# Editing a nanobody against a DNA-binding response regulator

Our target is a DNA-binding response regulator from a Verrucomicrobiota bacterium, or possibly one domain of it.

Target sequence: MCAQAMKAGAVDFLPKPVRSKKLFDCVERALTRSTEQRRHAAEKNTARRLLDLITPREFEVMQLLITGMLNKQVGGALGITEKTVKCHRGHLMQKLGVTSVAELIGLVRKAQVPPPVRSPTKVA

Starting nanobody, numbered sequentially along the chain: DVQLQASGGGSVQAGGSLRLSCVASQNGIFGFSAGWYRQVPGSQRERVALIGYSRADYAGSVEGRFTISRDNAKNSIYLQMNNLKPEDSAVYYCRALIGQVYWGQGTQVTVSS

The predicted pose of the binder on its target:
């Protein structure tokens, strides 16, 4: 009823008599939900703007790191050295303002970028 | 099972153009990192173009001449190759990164003097 009333253009939809407390609670819940939706959208947009700063190679390194790969494993998958992976990792973390893979995973989640397909198979 | 099918190769005179296409068998494959690589017999595959979240990078030898693009609705990436040179002759492979690296089977590009 509360969500339906908010979608359908509000108070005129509610039958009478409506106790003031029920109406007040319904509106309060809708306002809280709207505030949370705006906050999540702002977090998403902020995270996506940060992702615009990283290079394609940095994005690849990020995508493999968030699956749980170690630097050496990332290097093997991409055909680059572990030293080069560490360089890309440092640059992307600096650009994204994160200091750990856990924070990186959090940022990707906030951006609502689709996660990689589960579990790698060997390159053919 | 991810499969990538590259096409659009062929023979062309120096200065000519070709457009390569790569179609993925499943939706969303190119929503991550995708790219084009090339290989001359006896050498390792080399990066030609890579597209990440929103940015693209190119090998120095092709920058300004080649353009990578992505169309997620068609599950495809493309490589527009202009002002082709004999040095561009190779087998071109499309590549996707989604949890791991996947390769297409390749398409031959031959540029005559």
């Amino acid at each position: 009823m509360c969500a339906q009333a908010m979608k359908a253009g509000a108070v005129d939809f509610l039958p009478k008599p409506v106790r003031s407390k029920k109406l007040f609670d319904c509106v309060e819940r809708a306002l809280t939900r709207s505030t949370e939706q705006r906050r999540h959208a702002a977090e998403k947009n902020t995270a996506r703007r940060l992702l615009d700063l990283i290079t394609p190679r940095e994005f690849e390194v990020m995508q493999l790191l968030i699956t749980g790969m170690l630097n050496k494993q990332v290097g093997g998958a991409l055909g680059i050295t572990e030293k080069t992976v560490k360089c890309h990792r440092g640059h992307l973390m600096q650009k994204l303002g994160v200091t750990s893979v856990a924070e990186l995973i959090g940022l990707v989640r906030k951006a609502q970028v689709p996660p990689p397909v589960r579990s790698p198979t060997k390159v053919a | 099972d991810v499969q990538l099918q590259a096409s659009g190769g062929g023979s062309v005179q120096a200065g000519g153009s070709l457009r390569l296409s790569c179609v993925a068998s499943q939706n969303g494959i190119f929503g991550f990192s995708a790219g084009w690589y090339r290989q001359v017999p006896g050498s390792q595959r080399e990066r030609v173009a890579l597209i990440g979240y929103s940015r693209a990078d190119y090998a120095g030898s092709v920058e300004g001449r080649f353009t990578i693009s992505r169309d997620n609705a068609k599950n495809s990436i493309y490589l527009q190759m202009n002002n082709l040179k004999p040095e561009d002759s190779a087998v071109y492979y499309c590549r996707a990164l989604i949890g791991q690296v996947y390769w297409g089977q390749g398409t031959q590009v031959t540029v005559s003097s």

Every structure and binding effect here is a computer prediction rather than a measurement.

## 1. Y53G/I98P/G99P

We begin with Y53G/I98P/G99P, and computed binding drops sharply against the starting design, our running best. In that design, CDR2's Tyr53 lies against target Arg48, Leu51, Asp52, Phe59 and Val113, while CDR3's Ile98 meets target Pro116 and Val117. Glycine removes the ring, and two prolines constrain the backbone. Either could hurt, but the mutant has no reliable pose to tell us which.

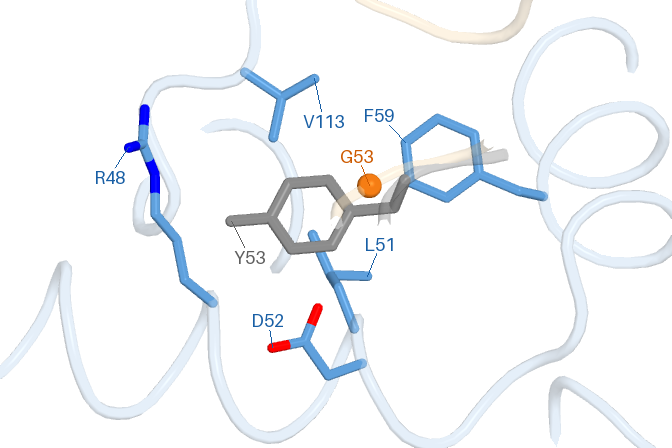
Y53G beside target Arg48, Leu51, Asp52 and Phe59, with the old residue gray, the new one orange and the target blue. In every panel, a dashed line is a polar contact in that particular model; only those that persist from model to model count as bonds in the text.

## 2. D57R

D57R underperforms badly in silico. The binder's Asp57, in CDR2, rests on target Pro56. Its replacement is longer and positive, and the target's own Arg57 is next door, so crowding or repulsion is plausible. With no dependable model of this complex, that remains an inference.

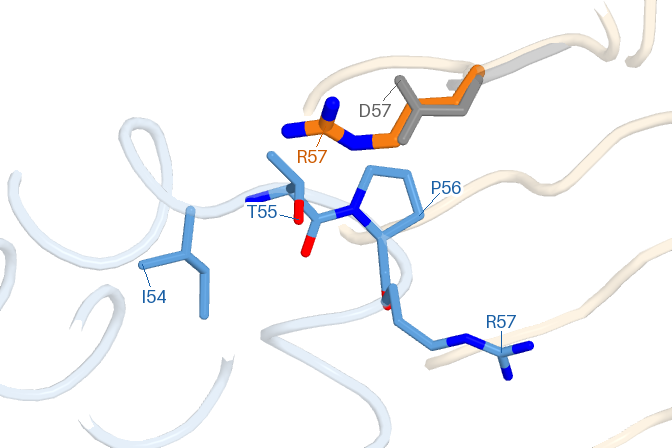
D57R laid onto the earlier pose, near target Thr55, Pro56 and Arg57.

## 3. L50Y

With L50Y, computed binding falls a long way. Leu50 of CDR2 fits against target Pro56 and Glu60, on one face of a helix. The tyrosine version cannot be placed with confidence, perhaps because a rigid ring needs more room than that face allows.

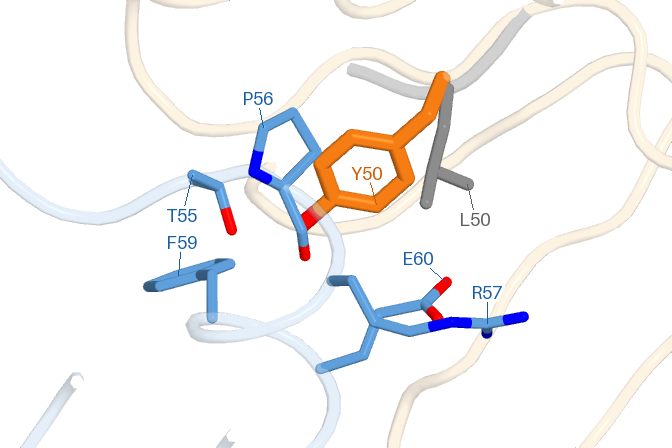
L50Y on the earlier pose, facing target Pro56, Arg57 and Glu60.

## 4. G52I

Next is G52I, which trails the running best by a wide computed margin. The binder's Gly52 only grazes target Pro56 and Phe59. You might see a gap to fill, yet isoleucine yields no convincing complex. Its branch next to the backbone may be awkward in this part of CDR2.

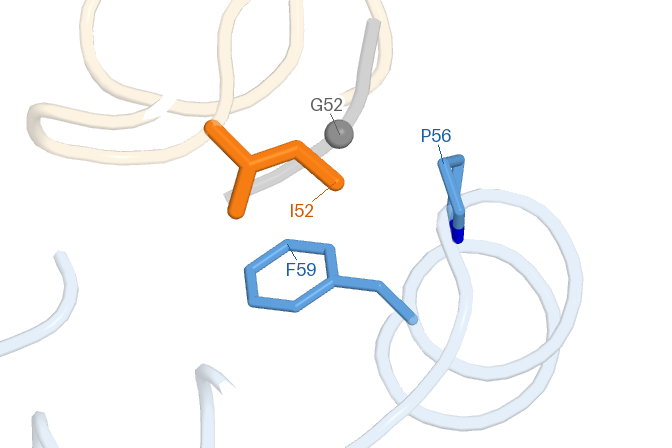
G52I next to target Pro56 and Phe59.

## 5. G52M/S54D/Q100R

G52M/S54D/Q100R leaves computed binding about level, so we keep the starting design. The binder's Met52 settles against target Pro56 and Phe59, so glycine is not the only option there. Binder position 54 trades serine's hydrogen bond to target Asp52 for a salt bridge to target Arg48, and CDR3's Arg100 just brushes target Ala77.

The pose also shifts. The binder's Ser33 moves its hydrogen bond from target Glu60 to Gln63, and its Phe32 leaves target Pro114 while gaining Met62 and Ile66. Gains and losses may simply cancel.

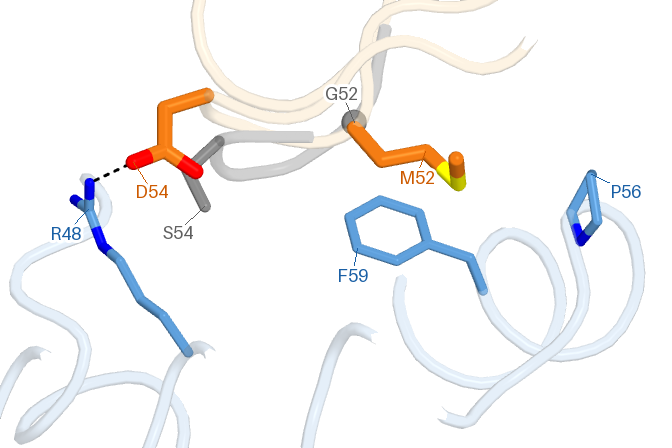
G52M/S54D with the old binder laid onto the new pose, near target Arg48, Pro56 and Phe59.

## 6. S54Y

S54Y sends computed binding steeply down. We give up the small binder serine that hydrogen-bonds to target Asp52, and no trustworthy pose emerges. Aspartate is tolerated here, albeit alongside other edits, so tyrosine's bulk is a reasonable suspect.

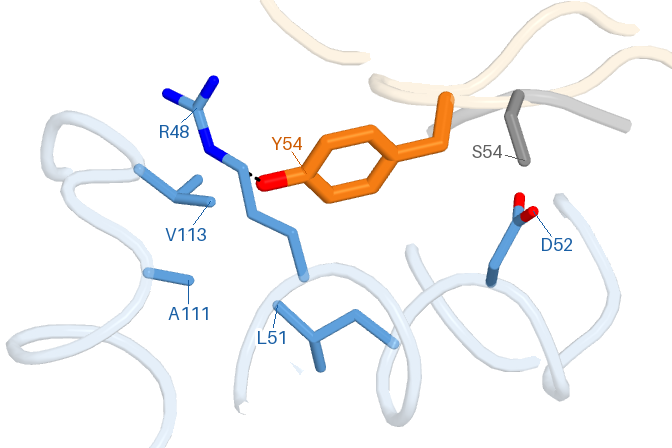
S54Y among target Arg48, Leu51, Asp52 and Val113.

## 7. R95K/V101I/Y102F

The CDR3 mutant R95K/V101I/Y102F underperforms in silico. Like the arginine before it, the binder's Lys95 forms a salt bridge with target Glu60 while close to the target's positive Arg57. Binder Ile101 makes fuller contact with target Ala77, and position 102 still has no steady partner.

The cost may lie in CDR1, where Phe32 loses target Pro115 and Pro116, and Ser33 loses its hydrogen bond to target Glu60. We cannot assign that to one edit.

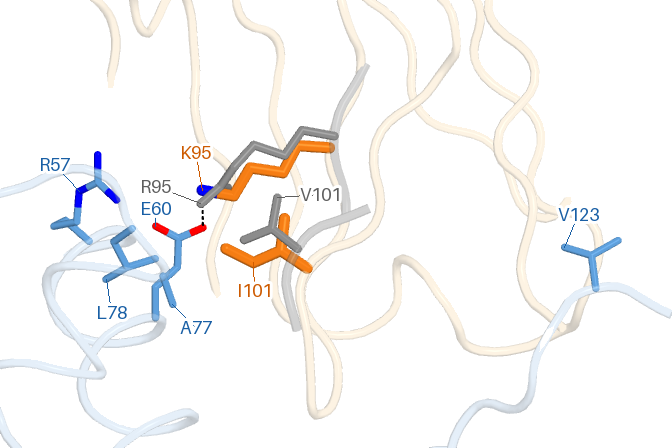
R95K/V101I with target Arg57, Glu60 and Ala77.

## 8. G99P

G99P alone makes no appreciable difference in silico, and we don't carry it forward. CDR3's Gly99 skims target Leu64, Met69, Pro116 and Val117, whereas proline rests on target Thr67. So this proline by itself does not account for our first mutant's loss.

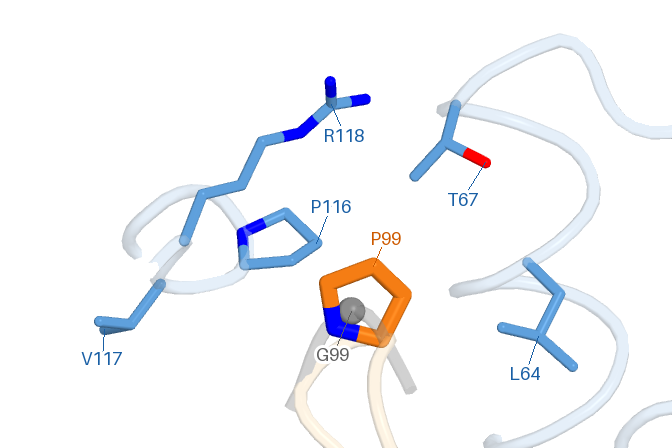
G99P near target Leu64, Thr67, Pro116 and Val117.

## 9. Y53E/A56H/G99S

Computed binding plunges with Y53E/A56H/G99S, and the pose becomes uncertain. Glutamate puts a negative charge where the binder's ring meets target Leu51, Phe59 and the acidic Asp52. Histidine adds bulk where binder Ala56 grazes target Pro56, and serine replaces a flexible CDR3 glycine. The lost ring is a tempting explanation, but these edits aren't separated.

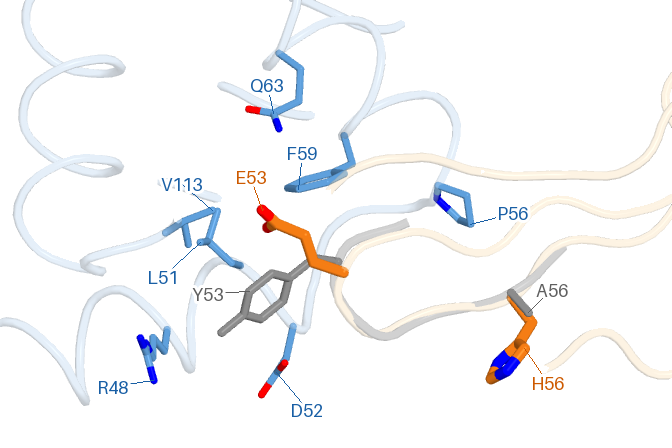
Y53E/A56H on the earlier pose, with target Leu51, Asp52, Pro56 and Phe59.

## 10. V101D

V101D performs far below the running best in silico. The binder's Val101 hardly reaches target Ala77, and the mutant has no credible pose, so contacts don't explain a loss this large. A charge may be unwelcome near target Ala77 and Leu78, or it may disturb CDR3 itself.

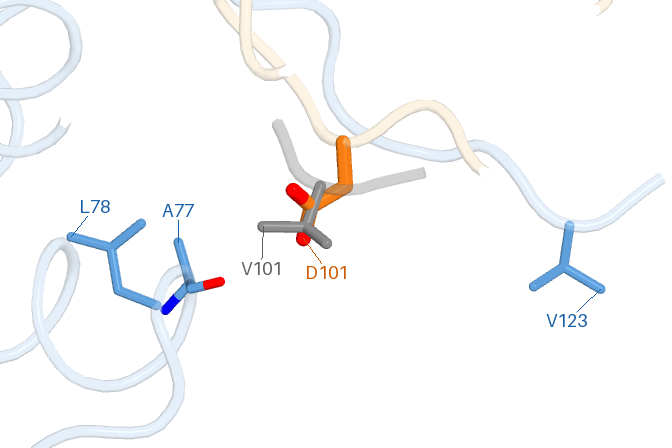
V101D beside target Ala77, Leu78 and Val123.

## 11. S33D

For S33D, computed binding again goes far down. Ser33 in CDR1 sits against target Glu60 and hydrogen-bonds to it. Aspartate replaces that hydroxyl with a negative charge facing another negative charge. Repulsion is the natural reading, though we have no firm structure to confirm it.

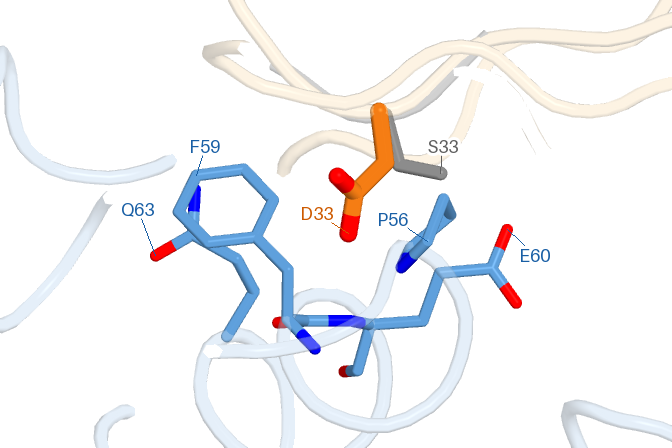
S33D on the earlier pose, facing target Phe59, Glu60 and Gln63.

## 12. Y53I/D57S/G99L

Y53I/D57S/G99L underperforms heavily in silico and cannot be reliably positioned. Isoleucine keeps binder position 53 hydrophobic but lacks the flat ring that spans target Arg48, Leu51 and Phe59. Shape may therefore matter, although we also change the binder residue resting on target Pro56 and enlarge one in CDR3.

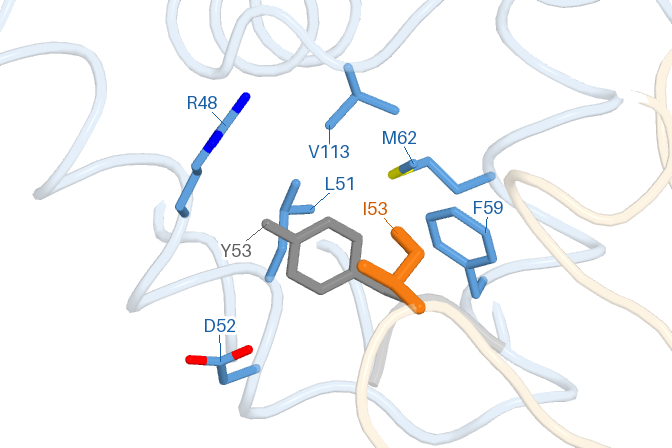
Y53I on the earlier pose, beside target Arg48, Leu51, Asp52 and Phe59.

## 13. F32M/Q100E/Y102K

F32M/Q100E/Y102K outperforms the starting design in silico and becomes the running best. In CDR1, Met32 keeps phenylalanine's contacts with target Pro114, Pro115 and Pro116, and exchanges target Gln63 for Phe59. Binder Glu100 lightly touches target Ser119, while binder Lys102 has no steady contact.

Elsewhere, the binder's Ile98 gains a backbone-to-backbone hydrogen bond with target Ser119, though its Leu50 loses target Glu60 and its Arg55 loses target Pro56. A better fit at position 32 or the new bond could help, but no edit is isolated. All three go forward.

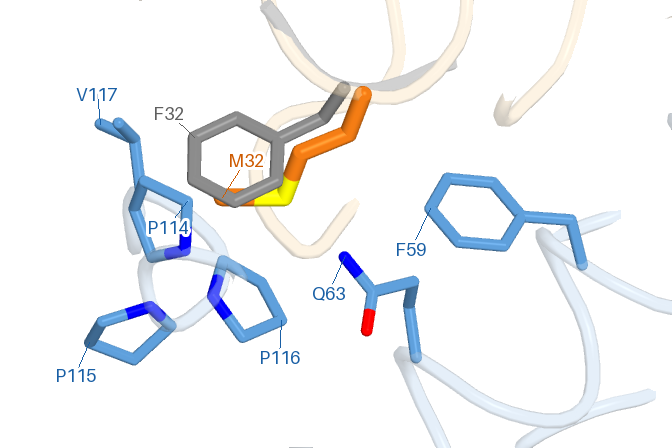
F32M among target Phe59, Gln63, Pro114, Pro115 and Pro116.

## 14. M32V

Now M32V, and computed binding goes up, giving us a new running best. The binder's Val32 retains target Phe59 and Pro116, releases Pro114 and Pro115, and picks up Glu60 and Gln63. This time a single edit earns the credit. A compact hydrophobic side chain seems to nestle against the target helix better than a long one, even at the cost of some loop contact.

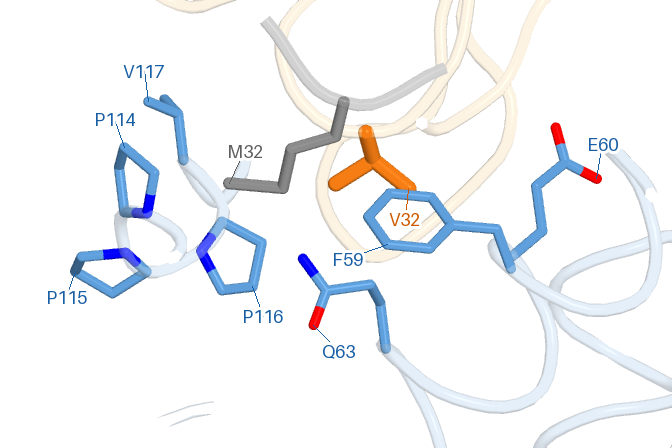
M32V with target Phe59, Glu60, Gln63 and Pro116.

## 15. G28A/R95P/I98M

G28A/R95P/I98M takes computed binding far below the Val32 design, with no clear pose. Proline removes the binder arginine that pairs with target Glu60 and may distort the base of CDR3. Methionine replaces binder Ile98, which now lies along target Val117, Arg118 and Ser119. Alanine enlarges CDR1's Gly28, at the fringe of target Val117. Any of these could contribute.

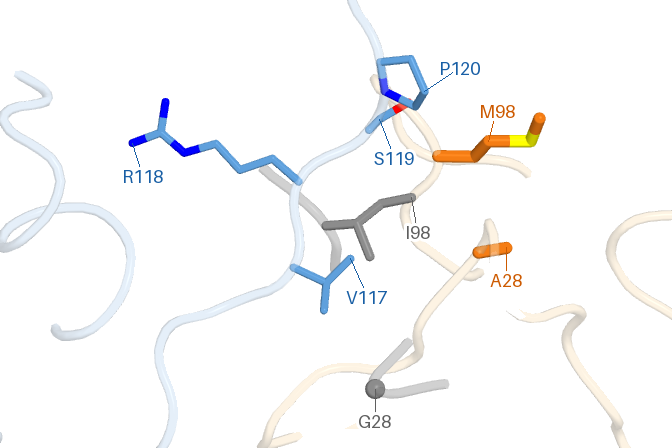
G28A/I98M on the earlier pose, along target Val117, Arg118 and Ser119.

## 16. Y53F/D57E/I98P

Y53F/D57E/I98P brings a large computed loss. The binder sheds a hydroxyl at position 53, lengthens the acid beside target Pro56, and takes a proline where its backbone bonds to target Ser119. Proline restricts the backbone and has no amide hydrogen, so it could upset that pairing, but the complex is too uncertain to check.

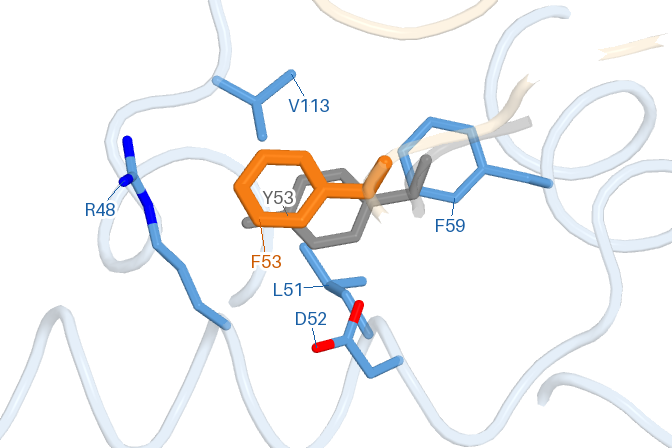
Y53F near target Arg48, Leu51, Asp52 and Phe59.

## 17. Y53N

Y53N, by itself, greatly underperforms in silico. The binder's Asn53 keeps target Phe59 but loses Arg48, Leu51 and Asp52. Target Arg57 gains a hydrogen bond from binder Tyr37 and contact with binder Leu50, evidently without compensating. A small polar side chain seems unable to cover this patch.

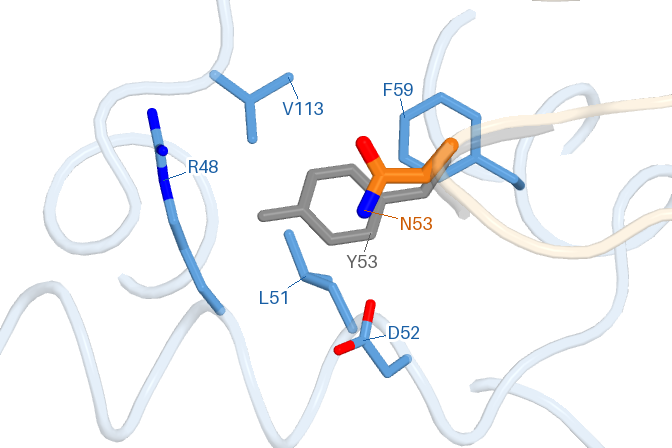
Y53N with target Arg48, Leu51, Asp52 and Phe59.

## 18. Y53F

With Y53F alone, computed binding holds roughly steady, and the running best keeps its tyrosine. The binder's Phe53 covers the same target residues and adds Val113, while binder Arg55 gains contact with target Ile54. So the ring appears to matter much more than the hydroxyl.

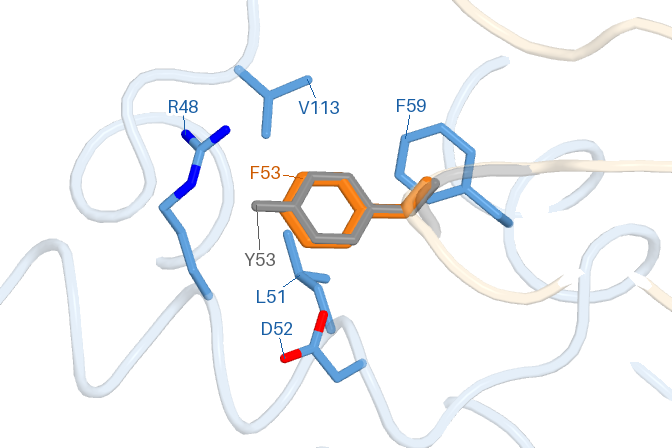
Y53F against target Arg48, Leu51, Asp52, Phe59 and Val113.

## 19. D57E/I98P/E100R

D57E/I98P/E100R drives computed binding sharply down and leaves the pose unresolved. Binder position 100 reverses its charge where it only skims target Ala77, Ser119 and Lys122. The other two edits recur from mutant 16, whose Y53F is neutral alone. That casts suspicion on D57E, I98P or both, without separating them.

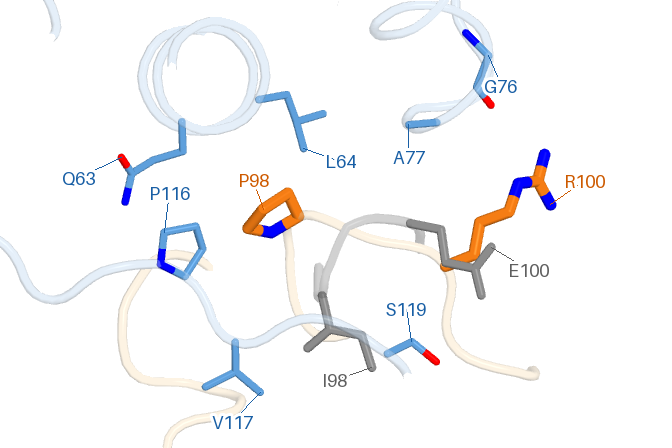
I98P/E100R on the earlier pose, near target Ala77, Pro116, Val117 and Ser119.

## What this target wants from a binder

Our overall best is mutant 14, which carries F32V/Q100E/Y102K relative to the start and far outperforms it in silico, with a confidently modelled interface.

Its sequence: DVQLQASGGGSVQAGGSLRLSCVASQNGIFGVSAGWYRQVPGSQRERVALIGYSRADYAGSVEGRFTISRDNAKNSIYLQMNNLKPEDSAVYYCRALIGEVKWGQGTQVTVSS

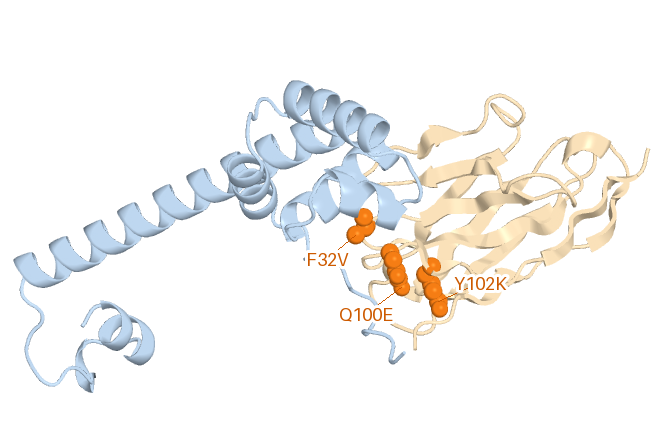
The whole final complex, with the target pale blue, the binder pale orange and side chains that differ from the start as orange spheres.

So what do the predictions favor? They favor an aromatic ring at binder position 53, spread over target Arg48, Leu51, Asp52 and Phe59, and a compact valine at position 32 against the helix bearing target Phe59, Glu60 and Gln63. Target Glu60 appears to want complementary partners: a hydrogen bond from binder Ser33 and a positive charge from binder Arg95.

Around that core, the best model keeps binder Leu50 and Asp57 on target Pro56. The binder's Ser54 hydrogen-bonds to target Asp52, and its Arg55 to the backbone of target Leu53. In CDR3, hydrophobic Leu97 meets target Glu60, Leu64 and Leu78, and Ile98 pairs its backbone with target Ser119. Binder positions 55 and 97 are never edited, so their roles rest on the model alone.

As for what to avoid in the binder, single edits argue against aspartate at 33 or 101, tyrosine at 50 or 54, isoleucine at 52, asparagine at 53 and arginine at 57. Proline at 95 or 98 also looks risky in silico, though we see it only in combination with other edits.